Sequence variants of a minibinder against a Chloroflexota nitroreductase

Our target was a nitroreductase from Chloroflexota: MAKASPVPFGVRVFNVLTITLLRAGFKLGAMYLLTVRGRKSGLPRTTPIAIVEKDGKRYVITPYGVVDWVRNLRAAGEAIITRGRHAETIRAIELPAGEAGLILKTVLEGGIPSFLEKYFEVTANSSREDFEQAAVHHPVFSLERVV

We began with this 94-residue minibinder: SDDDDASIESLLLRYLNSTDEDEAFRLHKRIRKKLYRQQGHSVSDADIREVFDPADNNYDDYDYSGLGDTDDMTVDELFYFMLELLKDIEYDDQ

Folding the sequences together gives this model.
Amino acid sequence: MAKASPVPFGVRVFNVLTITLLRAGFKLGAMYLLTVRGRKSGLPRTTPIAIVEKDGKRYVITPYGVVDWVRNLRAAGEAIITRGRHAETIRAIELPAGEAGLILKTVLEGGIPSFLEKYFEVTANSSREDFEQAAVHHPVFSLERVV
Amino acid sequence: SDDDDASIESLLLRYLNSTDEDEAFRLHKRIRKKLYRQQGHSVSDADIREVFDPADNNYDDYDYSGLGDTDDMTVDELFYFMLELLKDIEYDDQ
């Protein structure tokens, strides 16, 4: 059965390279692999994510909105972040929209690749209220190491 | 020294423009070998082969949403995104 190509070949090979570099232990920008149990299956699911650091704290942002890994992280409240042989169990705490909006503003002011910026639907010059509304659709999680 | 004179940029662009899985796999290995060597490491083809075994890493359930909306990305956008990611690449074997 010929099916519509759900992932263009160039994108598929991009994803394979990115995942394999992170698994091998390469620092690839701010990216890490996040492993969180599936909210329906209970089985581990792994995805690359970006971790943003601000004032000694770490955050996960959601450029593409509330997708499956975001829903899984909300349900589990914890995950493992890995890069190569380094693994850390974290607790993920979803920020209130006001606080999340401030993090999103910091991220955009700090400069992100322009193709990612479009997904947030705000710019560095957007109002505080606009960032708060963006955070409703682009949750931010703060990360705490599990003691 | 290695036998591969092509730059990372050249290999990456060819990799992203490939239309054939065998060609993509060969370019993938060349890119990884070059990146390892730039970090002071040498790897064999055998060390790279497991990259395409989804069973070992739950690739069946892999969620690509963290990497971007693939329907909207061109090869040029992917190329420059990867170059940005590689700008400060380090191998962290700790």

The site centered on a largely hydrophobic helical stretch of the target, from F9 to L21. Beside it lay the target's G25 to L28 loop, a strand carrying T46 to P48, and F115 on another helix. The binder covered these with four helices, a long loop and its tail.

All structures and outcomes here were computed rather than measured, with each edit's effect inferred from a predicted interface. Each design was made from the best design so far and compared with it.

1. We start with G66V, in the binder's long loop, where the glycine only grazed target T47, P48, Y64 and W69. The edit was predicted to be neutral and was not kept. The valine rested against target T47, P48 and W69, so there seemed to be room for a side chain, but little reward for filling it.

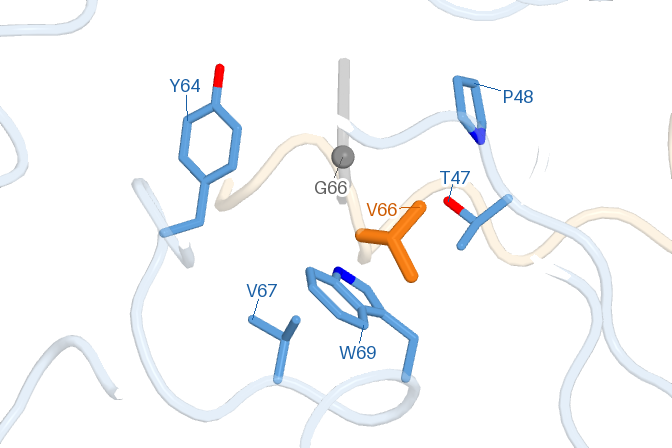
G66V beside target T47, P48, Y64, V67 and W69, with the old side chain gray, the new one orange and target residues blue. These views use one predicted model apiece and draw its polar contacts as dashes; the text counts only contacts that most of the models share.

2. L35W enlarged a leucine in the binder's second helix that lay against target L21 and F26. Predicted affinity fell sharply, and the leucine stayed. The binder could no longer be placed reliably, leaving no new contacts to inspect. Possibly the rigid indole was too large for a space that suited leucine.

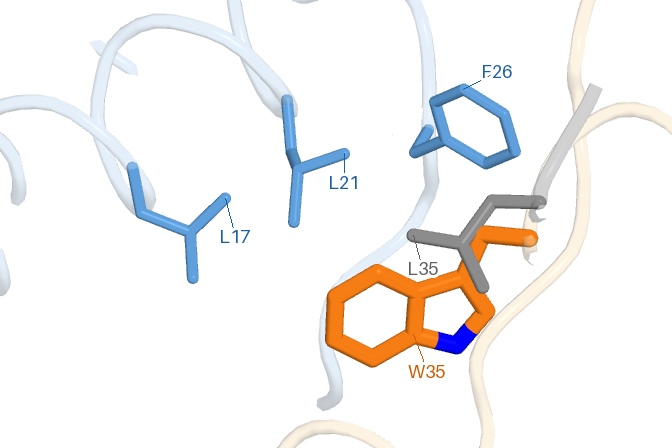
L35W with target L17, L21 and F26.

3. D69E lengthened an acidic residue in the long loop that had no consistent contact with the target. Predicted affinity was essentially unchanged, so the edit was dropped. Glutamate found no partner either, and binder D63, S65 and T70 lost contacts. Extending the same charge apparently offered nothing.

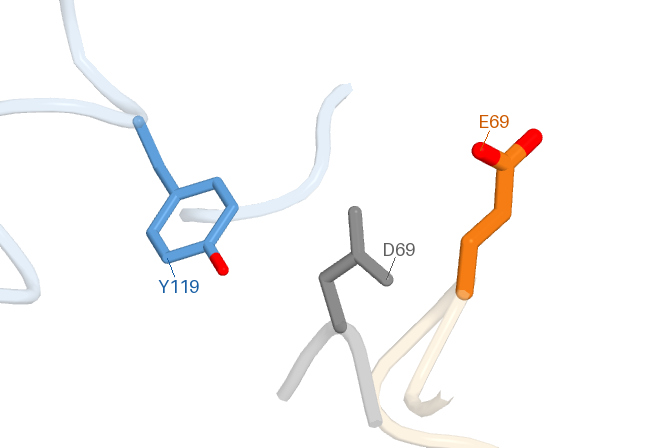
D69E with target Y119.

4. A24G removed a methyl group in the second helix that touched target F9. This was predicted to be beneficial, and it became the best design so far. The glycine made no lasting target contact, but binder D60 gained a salt bridge with target R12, while binder T70 left target V11. The binder may have settled a little differently; the local contacts did not explain the gain.

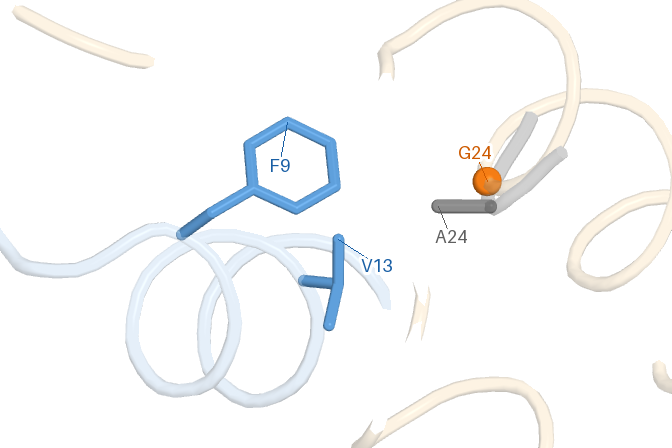
A24G beside target F9 and V13.

5. T19K+D56F changed a loop threonine that brushed target F9 and a third-helix aspartate with no regular target partner. Predicted affinity rose, and both edits were carried forward. The lysine still only brushed target F9, whereas the phenylalanine lay against target F9, R12 and V16, its backbone hydrogen-bonding to that arginine. Binder A55 also reached target I19, and binder Y59 reached target V7 and R12, although the salt bridge from binder D60 was lost. An aromatic ring covering nonpolar surface was a plausible cause, but neither edit was tested alone.

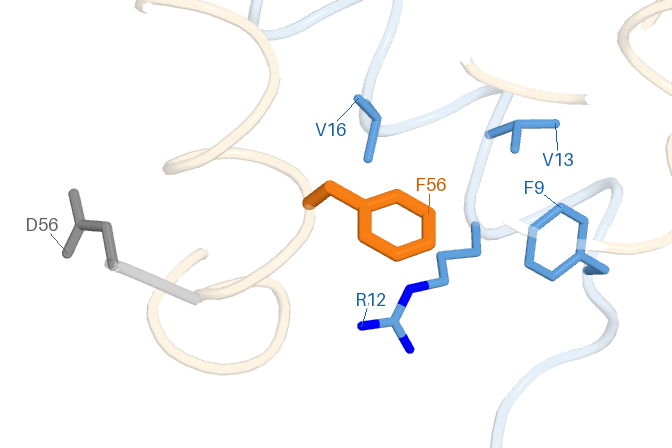
D56F with target F9, R12, V13 and V16, the old binder overlaid on the new pose.

6. Y64K replaced a tyrosine in the binder's long loop that leaned on target N15 and I19. The edit was predicted to be strongly deleterious and was discarded. No dependable bound arrangement emerged. A flexible, charged lysine was probably a poor substitute for a broad ring against the target's isoleucine.

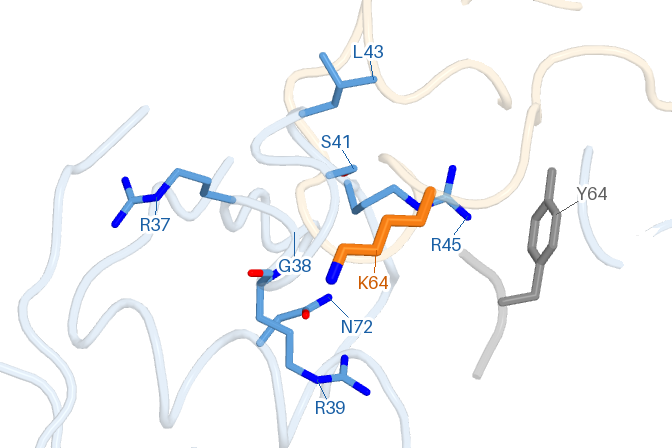
Binder Y64K overlaid on the earlier design's pose, with target R37, G38, R39, S41, L43, R45 and N72.

7. G24A put alanine back in the second helix, where glycine had no persistent target contact. Predicted affinity held level, so glycine remained. The methyl group touched target F9 again, while binder I31 lost target L17. Glycine's earlier advantage may therefore have depended on the surrounding sequence, which had since changed.

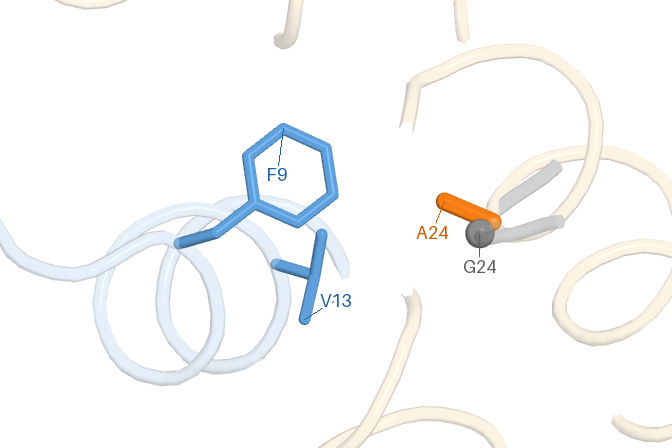
G24A beside target F9 and V13.

8. D63Y+Q94L edited the long loop and the tail. The aspartate sat against target T47, with backbone hydrogen bonds to target T46 and T47; the glutamine skimmed target R85 and H86. Predicted affinity dropped steeply, and neither edit was kept. The binder's placement became uncertain. A bulky tyrosine might have disturbed the pairing with the target strand, though the tail edit could not be excluded.

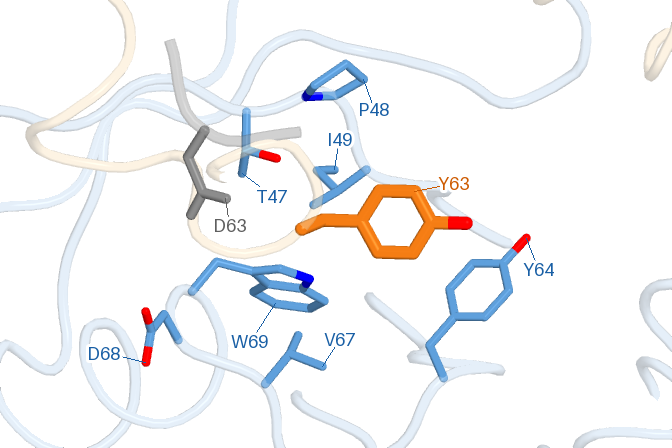
D63Y overlaid on the earlier design's pose, with target T47, P48, I49, Y64, V67, D68 and W69.

9. D69A trimmed the long-loop aspartate, which still lacked a stable target partner. The change was predicted to be beneficial and joined the best design so far. Alanine nestled against target F14, and its backbone hydrogen-bonded to target N15. Nearby, binder S65 gained a backbone hydrogen bond to target W69, and binder L67 traded earlier contacts for packing against target M31 and a backbone pairing with target P48. Since glutamate had not helped, replacing the acid with something small and uncharged probably let the loop settle onto this nonpolar patch.

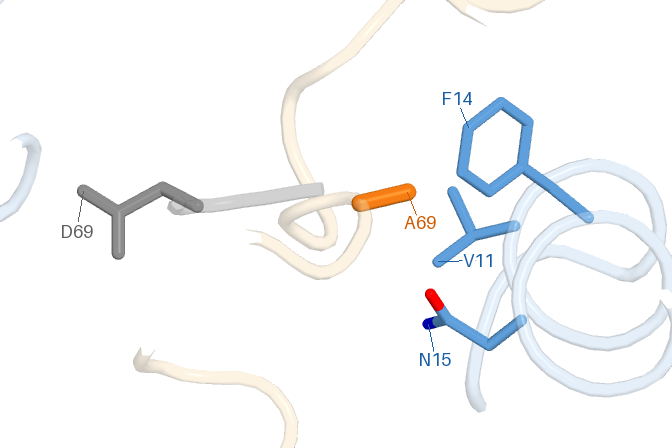
D69A with target V11, F14 and N15, the old binder overlaid on the new pose.

10. I31V+Y62Q altered a second-helix isoleucine touching target L17 and a loop tyrosine touching target I19 and T46. The pair was predicted to be neutral and was left behind. Valine still met target L17, while glutamine retained target I19 and hydrogen-bonded to target R23 and the T46 backbone. These polar contacts may have offset losses, including binder D63's backbone bond to target T46.

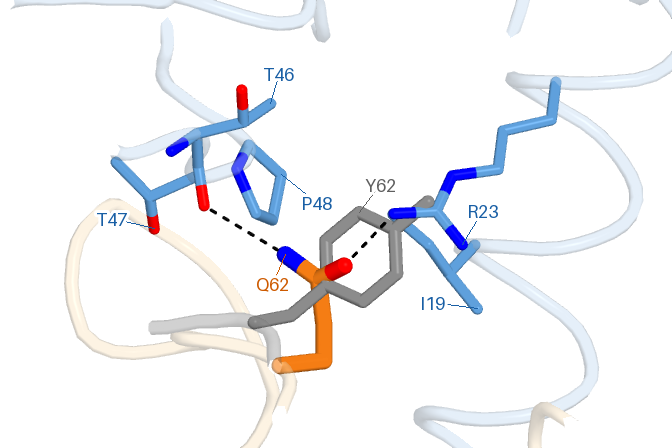
Y62Q with target I19, R23, T46, T47 and P48.

11. K19N+D20T removed adjacent charges between the binder's first two helices, both in glancing contact with target F9. Predicted affinity hardly moved, and the edits were not adopted. The new residues stayed just as peripheral to target F9, suggesting that this edge of the interface did not need that pair of charges.

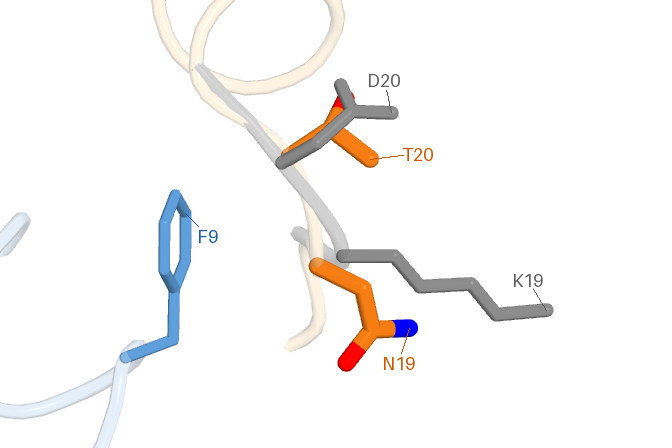
K19N+D20T beside target F9.

12. F56Y+D71Y introduced two tyrosines. The third-helix phenylalanine had covered target F9, R12 and V16, and the loop aspartate had touched target P8. Together the edits were predicted to be deleterious, and both were rejected. Binder Y71 reached target V7 and V11, but binder Y56 had no sustained target contact, and the long loop lost hydrogen bonds to target Y64 and W69. The added hydroxyl at binder position 56 may have suited its nonpolar seat poorly, though either edit could have been responsible.

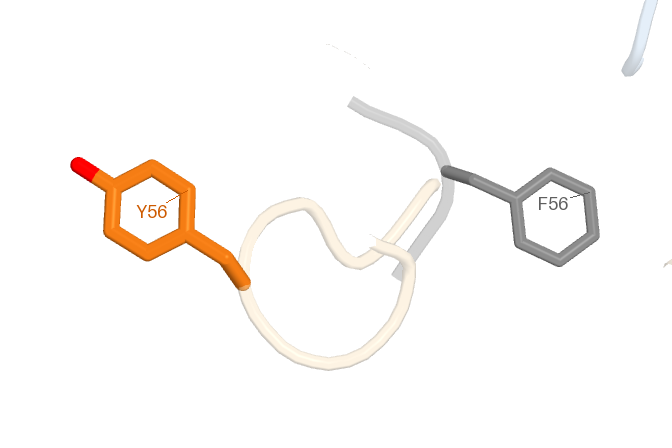
F56Y, with the old binder overlaid on the new pose and no target residue near enough to draw.

13. Y62F+E90P changed the loop tyrosine on target I19 and T46, and a tail glutamate that lay against target K27 and paired with its backbone. The predicted effect was neutral, so neither edit stayed. Phenylalanine only grazed target R23, and proline, which has no backbone amide hydrogen, only grazed target K27. Other tail contacts loosened too, perhaps balanced by new hydrogen bonds from binder T70 and D72 to target Y119.

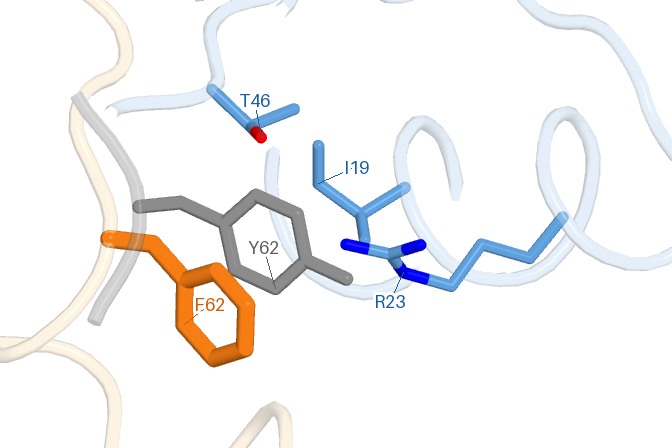
Y62F with target I19, R23 and T46.

14. A69L enlarged the loop alanine that touched target F14 and hydrogen-bonded through its backbone to target N15. Predicted affinity fell a long way, and alanine was retained. Leucine reached target V11 and F14, but the bond to target N15 disappeared, as did those from binder S65 to target W69 and binder L67 to target P48. Hydrophobicity alone was apparently not enough: the extra bulk probably displaced the loop's backbone.

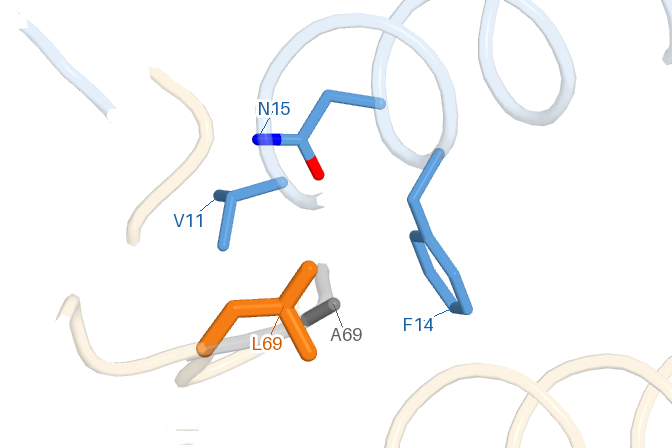
A69L with target V11, F14 and N15.

15. E77D shortened a fourth-helix glutamate that rested on target F115 and formed a salt bridge with target K118. This was predicted to be neutral, and glutamate stayed. Aspartate lost the bridge and scarcely reached target F115, while binder T70 gained a hydrogen bond to target Y119. The bridge may have been worth little, as is common where water competes for the charges.

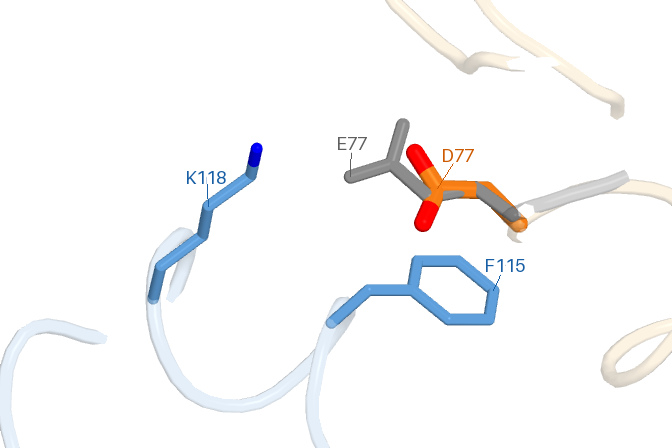
E77D with target F115 and K118.

16. E77M removed the charge from that same partner of target F115 and K118. Predicted affinity stayed about where it was, and the edit was set aside. Methionine kept the contact with target F115 without a salt bridge, again suggesting that the charge pair was dispensable.

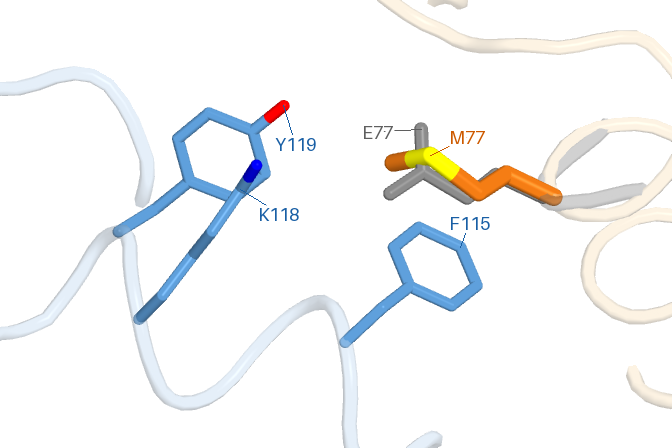
E77M with target F115, K118 and Y119.

17. D71E+I89A lengthened the loop aspartate on target P8 and shortened a tail isoleucine on target F26. The combination was predicted to be neutral and was not carried forward. Glutamate touched target V7 and P8, whereas alanine only skimmed target K27 and L28, and binder L85 lost its backbone bond to target G29. Either the gains and losses cancelled, or these contacts mattered little.

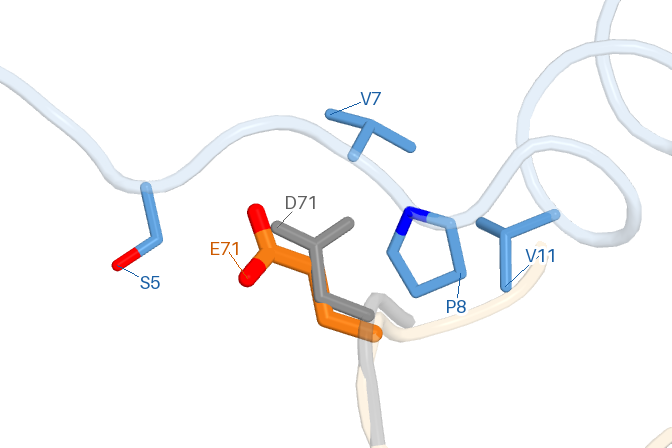
D71E with target S5, V7, P8 and V11.

18. Y62A removed the ring in the long loop that lay on target I19 and T46. There was no appreciable change in predicted affinity, and tyrosine remained. Alanine made no regular target contact, while binder H28 and A55 picked up target V16, and binder Y64 picked up target P48. As with glutamine and phenylalanine here, the interface seemed able to adjust.

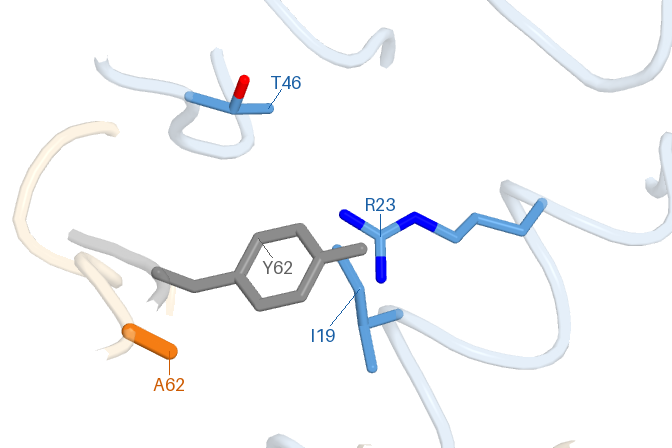
Y62A with target I19, R23 and T46.

The best design overall was design 9, carrying T19K+A24G+D56F+D69A. Its predicted affinity was far above that of the start, and its interface was modelled with confidence.

Its sequence was: SDDDDASIESLLLRYLNSKDEDEGFRLHKRIRKKLYRQQGHSVSDADIREVFDPAFNNYDDYDYSGLGATDDMTVDELFYFMLELLKDIEYDDQ

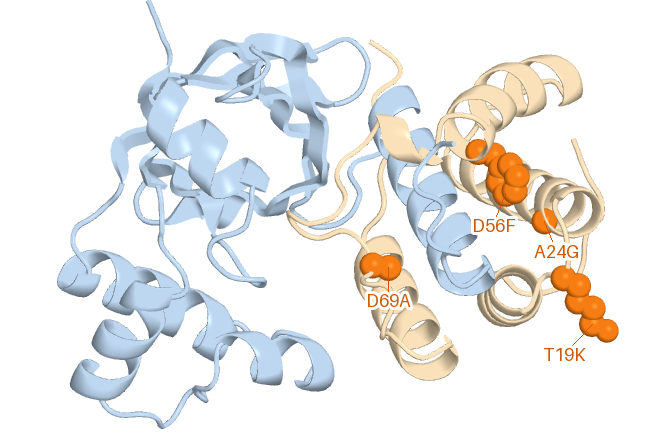
The final complex, with the target pale blue, the binder pale orange and side chains differing from the start shown as orange spheres.

So what did this target want from a binder? The predictions favored well-fitted nonpolar side chains along its helical stretch: leucine at binder position 35 against target L21 and F26, and tyrosine at binder position 64 against target N15 and I19. They also favored phenylalanine at binder position 56 against target F9, R12 and V16, although that evidence came only from paired edits. At binder position 69 they preferred alanine to either acid or to leucine, probably because it let the long loop form backbone hydrogen bonds with target N15, P48 and W69.

Binder positions 62 and 77 tolerated varied side chains, and glycine's advantage at binder position 24 depended on context. The predictions argued against tryptophan at binder position 35, lysine at 64 and bulk at 69, and, less certainly, against tyrosine at 56 or 63. Above all, they favored covering the target's hydrophobic helix with side chains of fitting size while leaving the binder's loop room to hydrogen-bond alongside it.